Biochemist: A binder for this site on FliT, a flagellar protein from Idiomarina baltica, has to cover greasy helical side chains while accommodating the charges among them. We start from a nanobody, numbered sequentially rather than by an antibody scheme.

Target: MKEALKQLQTLTQHFEQTVAAEDYAAAELALLQLEKHFTQLPDGWQNDDAIKTELLRVQETLTTYRQALQQAKDTAKDDISRLGKSKKGVKAYTK

Starting binder: EVQLVESGGGVVQPGGSLRLSCVASRIDVSLLIMAWYRQTPGNQRDWLATILWGGATGYADSVKGRFTVSRDNAKNTVYLQMNSLRPEDTALYYCRDILGDYWGQGTLVTVSS

Predicted starting complex, target first:
């Protein structure tokens, strides 16, 4: 349990850092690493408060991550729309 | 508050199949670690299957190869596909948000001839 918690804490911190840096390719890889580590959690983790606390941190960061991705997507749509209104339509080549 | 509602339980013959549904409300189900449990009278709830945020899954040995957990984010629903059902699978089946510790009301599955 204690070794699994230490590894989970390290992976969680890394995921948080990638999201804060807005490095979404790295964030996606960090999340996959977290899920891969899940098979190393000891039996009974579902009732371990320390493990659940760390997984809650991942869940909160995931919420931030998805909000940031949606904002970036919306900003790109707004920029394309603004350019289209000030000039003839602009091809969606910024994808 | 997360609300979870199970459905799809019923009576089925041995060897049959059922698919249970767990509809979540007030939160995106893809933000939850979701699990299925079952309970027989006089016993504790037994863990069966878990599905993580990214879709990775885990199963109890008793159901591995027969049960499959899956998720449809557009419908905000988690499923439990149960195949090759046995009389021993007769139980009240629950879905659970593990981290929030929320449970559904349960759906009854009866496997009998």

Structural biologist: All structures and outcomes here come from computation, not experiment. Each mutant is compared with the reference, the best design so far.

Biochemist: In the binder's CDR3, I98 rests against target W45 and Q46. Does I to F at position 98 destabilize the complex?

Structural biologist: No, it is predicted to be far more stable, and this becomes the reference. F98 keeps both contacts and reaches target K52, probably because the ring covers more surface.

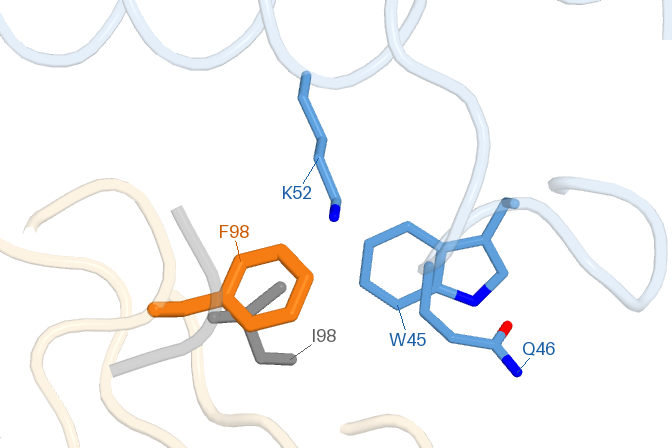
I to F at position 98 beside target W45, Q46 and K52, with old side chains gray, new ones orange and target residues blue. In every panel, a dashed line is a polar contact in that particular model; the description keeps to bonds found in a majority of the models.

Biochemist: Binder L31 in CDR1 touches target L62 and R66; G55 in CDR2 grazes target E35. Do L to Q at position 31 and G to P at position 55 make a better or worse binder?

Structural biologist: Neither; it is predicted to be comparable, so the reference stays. Q31 trades packing for a hydrogen bond to target T63, perhaps an even exchange, while P55 remains peripheral.

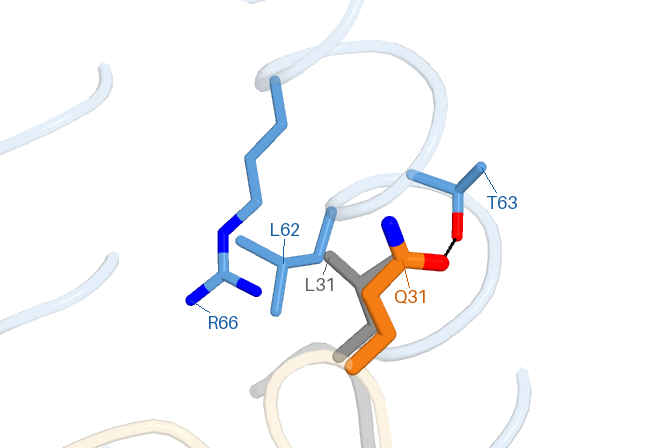
L to Q at position 31, with target L62, T63 and R66.

Biochemist: Binder A56 meets target E35 through packing and a backbone hydrogen bond. Is binding predicted to strengthen with A to R at position 56 and F back to I at position 98?

Structural biologist: No, it is predicted to weaken greatly. R56 loses that bond and lies against target E35, K36 and T39, while I98 touches only W45. Losing the ring probably hurts, as may placing arginine beside lysine.

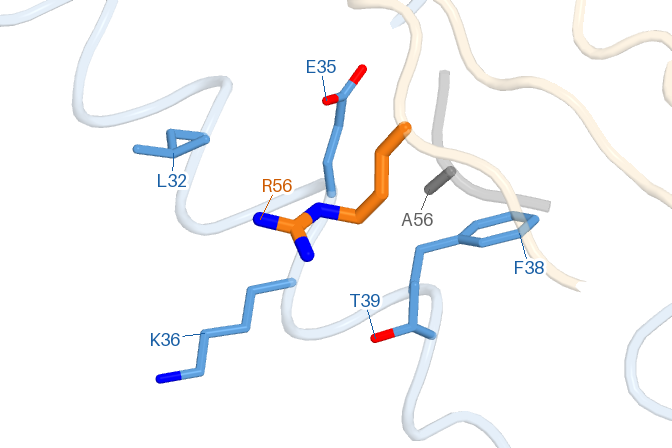
A to R at position 56, with target L32, E35, K36, F38 and T39.

Biochemist: Binder S30 skims target L62 and R66. Do S to T at position 30 and A to G at position 56, beside E35, destabilize the association?

Structural biologist: Yes, the model makes it less stable. T30 hydrogen-bonds to R66, but G56 lacks the methyl that packed on E35, and binder W53 loses its backbone bond there. Those losses may outweigh the gain.

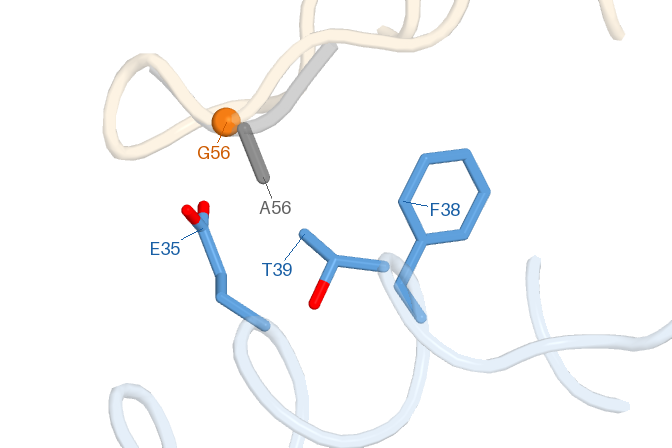
A to G at position 56, with target E35, F38 and T39.

Biochemist: Binder G54 makes a backbone hydrogen bond to target E35. Is the binder better or worse with G to S at position 54 and, again, F to I at position 98?

Structural biologist: Worse, by prediction. S54 adds a hydrogen bond to E35 and I98 a backbone bond to K52, but packing on K52 disappears. The missing ring is the likelier cause, given the first mutant.

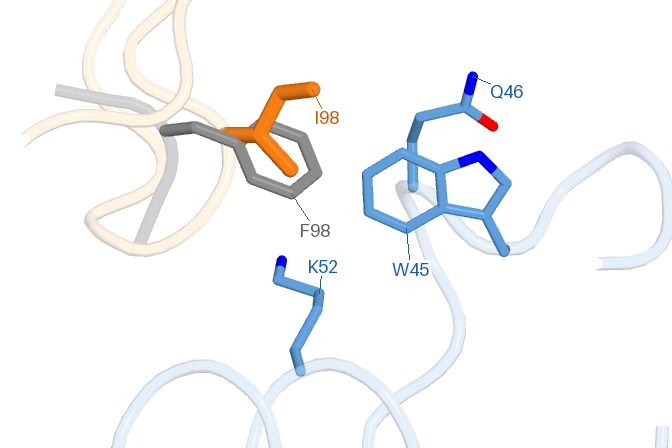
F to I at position 98, with target W45, Q46 and K52.

Biochemist: Binder G58 hardly reaches target F38, and L99 lies on target K52, L55 and L56. Should G to N at position 58 with L to F at position 99 bind more strongly?

Structural biologist: Yes, stronger binding is predicted, and both enter the reference. N58 packs on F38 and W45 and hydrogen-bonds to W45 and the backbone of target F38 and L41. F99 keeps leucine's partners. The amide plausibly fills unused space, though either substitution could be responsible.

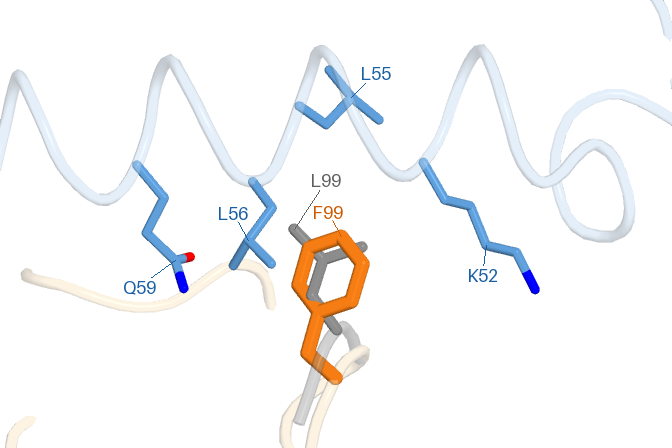
L to F at position 99, with target K52, L55, L56 and Q59.

Biochemist: Binder G54 bonds to E35, and F98 covers W45, Q46 and K52. Do G to H at position 54 and F to N at position 98 lower stability?

Structural biologist: Yes, sharply in the prediction. H54 hydrogen-bonds to target E28 and packs on target L31, L32 and E35, but N98 contacts only Q46. A small amide probably cannot replace the ring against W45.

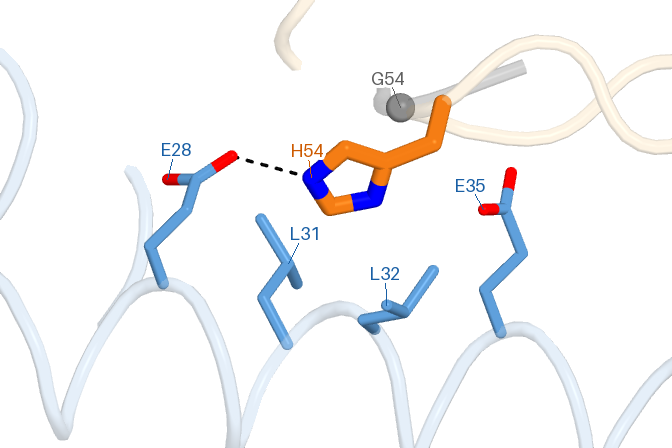
G to H at position 54, with target E28, L31, L32 and E35.

Biochemist: Binder L31 now only brushes target Q59. Is L to Y at position 31 better or worse?

Structural biologist: Neither; predicted binding is similar, and leucine stays. Y31 packs on target T63 and R66, but this position seems to matter little.

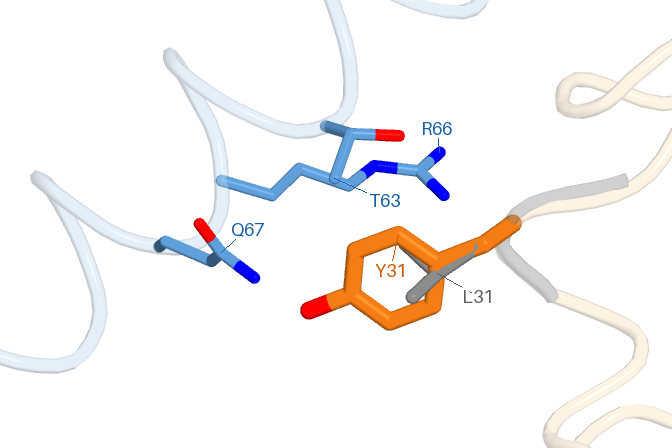
L to Y at position 31, with target T63, R66 and Q67.

Biochemist: Binder W53 packs on target L31, V58, Q59 and L62 and hydrogen-bonds to Q59; G54 has just its backbone bond to E35. Is tighter binding predicted for W to Q at position 53 with G to R at position 54?

Structural biologist: Yes, it is predicted to be tighter, and both join the reference. Q53 retains only L62, but R54 forms salt bridges with target E28 and E35 and lies along target L31. Pairing those charges may more than repay the lost tryptophan contacts.

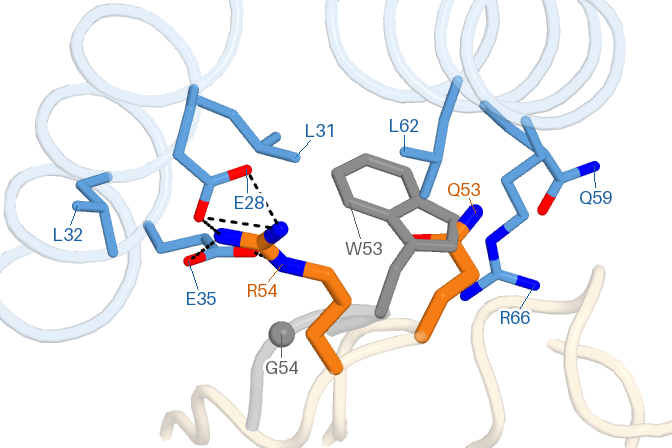
W to Q at position 53 and G to R at position 54, with target E28, L31, L32, E35, Q59, L62 and R66.

Biochemist: Binder L32 grazes target Q59, and T50 sits against target F38 and W45. Do L to I at position 32 and T to I at position 50 destabilize the complex?

Structural biologist: Yes, computed stability falls. I32 packs on Q59 and I50 keeps both aromatic partners, but binder R54 loses its E35 salt bridge and S30 its bonds to R66. These indirect losses may be the cause.

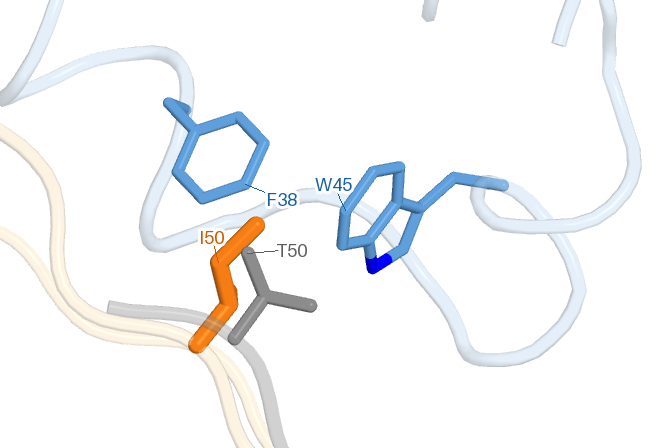
T to I at position 50, with target F38 and W45.

Biochemist: Binder N58 holds target F38, L41 and W45, while F99 covers K52, L55 and L56. Are N to L at position 58 and F to K at position 99 better or worse?

Structural biologist: The prediction is far worse, with no reliable binding arrangement. Leucine cannot make the amide's hydrogen bonds, and lysine would bring positive charge near K52; either might be responsible.

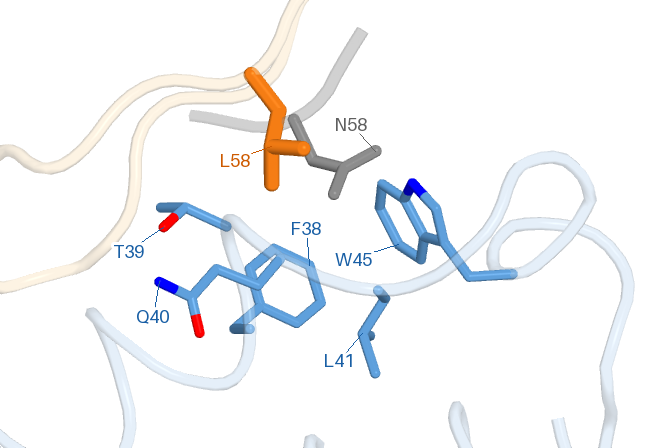
N to L at position 58, with target F38, T39, Q40, L41 and W45.

Biochemist: Binder L52 rests on target E35 and F38. Should L to W at position 52, with N to M at that hydrogen-bonding position 58, strengthen binding?

Structural biologist: No, much weaker binding is expected. W52 additionally reaches target L55 and V58, and M58 packs on F38, T39 and W45 without hydrogen bonds. Extra bulk apparently does not make up for those bonds.

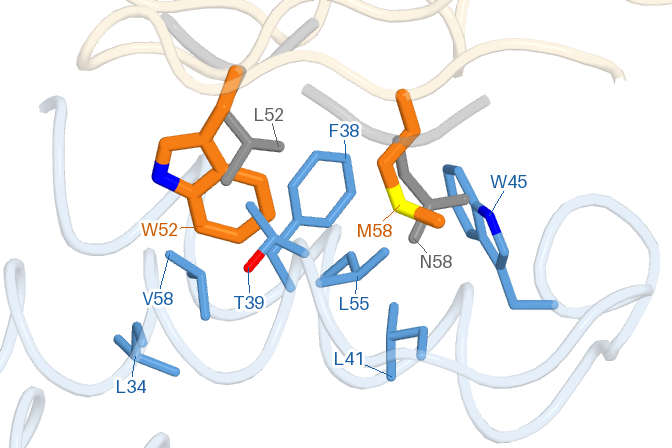
N to M at position 58 and L to W at position 52, with target L34, F38, T39, L41, W45, L55 and V58.

Biochemist: Binder I33 touches target L55 and makes a backbone bond to Q59; L52 meets E35 and F38. Do I to L at position 33 and L to V at position 52 reduce stability?

Structural biologist: No, predicted stability is about the same, and the reference stays. L33 keeps only the Q59 bond and V52 only F38, so modest aliphatic swaps seem tolerated.

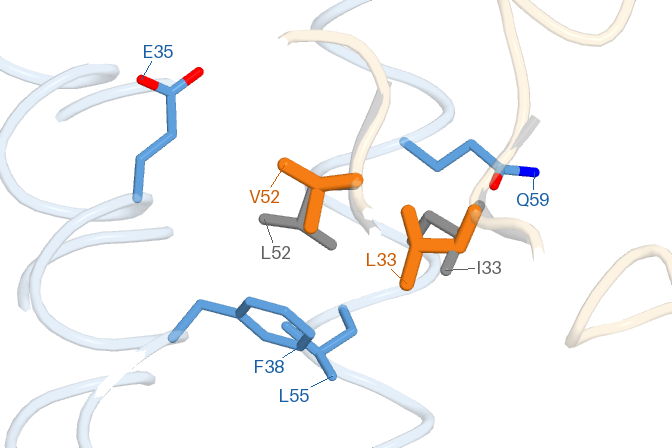
I to L at position 33 and L to V at position 52, with target E35, F38, L55 and Q59.

Biochemist: Binder Q53 touches target L62, and A56 touches E35. Is the binder better or worse with Q to Y at position 53 and A to L at position 56?

Structural biologist: Far worse, as modelled. Y53 adds target L31 and a backbone bond to E35, and L56 reaches K36 and T39. Yet R54 loses its E35 salt bridge, perhaps displaced by bulkier neighbors.

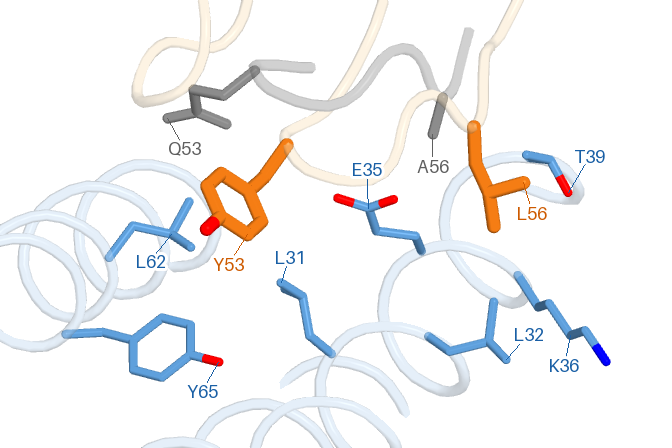
Q to Y at position 53 and A to L at position 56, with target L31, L32, E35, K36, T39, L62 and Y65.

Biochemist: Binder L32 is marginal to Q59, while L52 lies on E35 and F38. Is stronger binding predicted for L to I at position 32 with L to Y at position 52?

Structural biologist: No, far weaker binding is predicted, and the binder cannot be placed with confidence. Tyrosine may be too large here, although I32 also featured in an earlier decline.

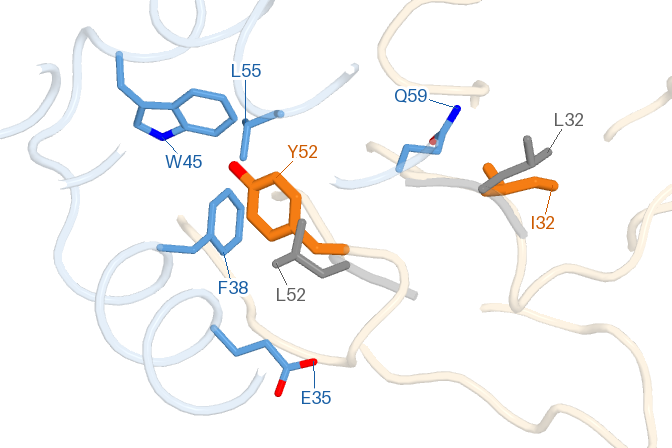
L to Y at position 52 and L to I at position 32, overlaid on the reference pose, with target E35, F38, W45, L55 and Q59.

Biochemist: Back to binder I33, on L55 and Q59, and L52, on E35 and F38. Do I to L at position 33 and L to N at position 52 destabilize the association?

Structural biologist: Yes, greatly in the prediction, which yields no dependable pose. L33 is tolerated alongside V52, which points to asparagine, presumably too polar against F38.

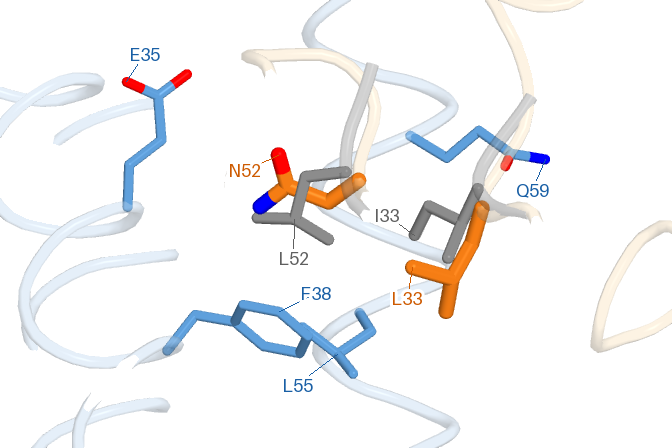
I to L at position 33 and L to N at position 52, overlaid on the reference pose, with target E35, F38, L55 and Q59.

Biochemist: Binder Q53 contacts only L62. Is Q to Y at position 53 alone better or worse?

Structural biologist: Far worse, by prediction. Y53 packs on target V58, Q59 and L62 and hydrogen-bonds to E35 and Q59, but R54 again loses its E35 salt bridge. Tyrosine alone suffices for the decline, possibly by disturbing that arginine.

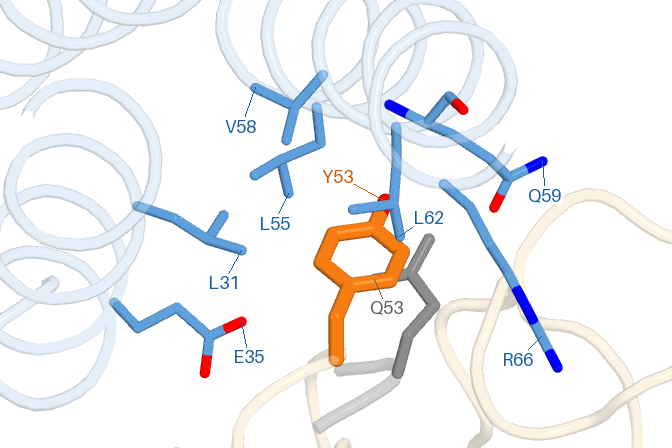
Q to Y at position 53, with target L31, E35, L55, V58, Q59, L62 and R66.

Biochemist: Which design comes out best?

Structural biologist: The reference carrying Q53, R54, N58, F98 and F99, confidently modelled and predicted to bind far better than the start.

Its sequence: EVQLVESGGGVVQPGGSLRLSCVASRIDVSLLIMAWYRQTPGNQRDWLATILQRGATNYADSVKGRFTVSRDNAKNTVYLQMNSLRPEDTALYYCRDFFGDYWGQGTLVTVSS

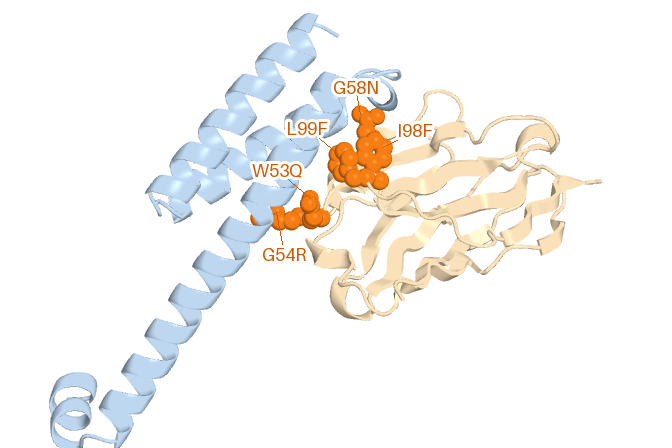
The whole final complex, with the target pale blue, the binder pale orange and side chains that differ from the start as orange spheres.

Biochemist: What does this target want from a binder?

Structural biologist: The predictions favor phenylalanine at binder position 98 against target W45 and K52, and a hydrophobic residue at 99 over L55 and L56. They favor asparagine at 58, hydrogen-bonding around F38, L41 and W45, and arginine at 54, bridging E28 and E35, with glutamine at 53. These last four arrived in pairs, so individual credit is uncertain. Position 52 suits leucine or valine against F38, and 56 suits alanine, while 31 is permissive.

They argue against losing the ring at 98, tyrosine at 53 beside R54, and asparagine at 52. Less certainly, they disfavor aromatics at 52, bulk at 56, nonpolar replacements at 58 and lysine at 99. Added contacts tend not to pay when they cost an existing salt bridge or hydrogen-bond network.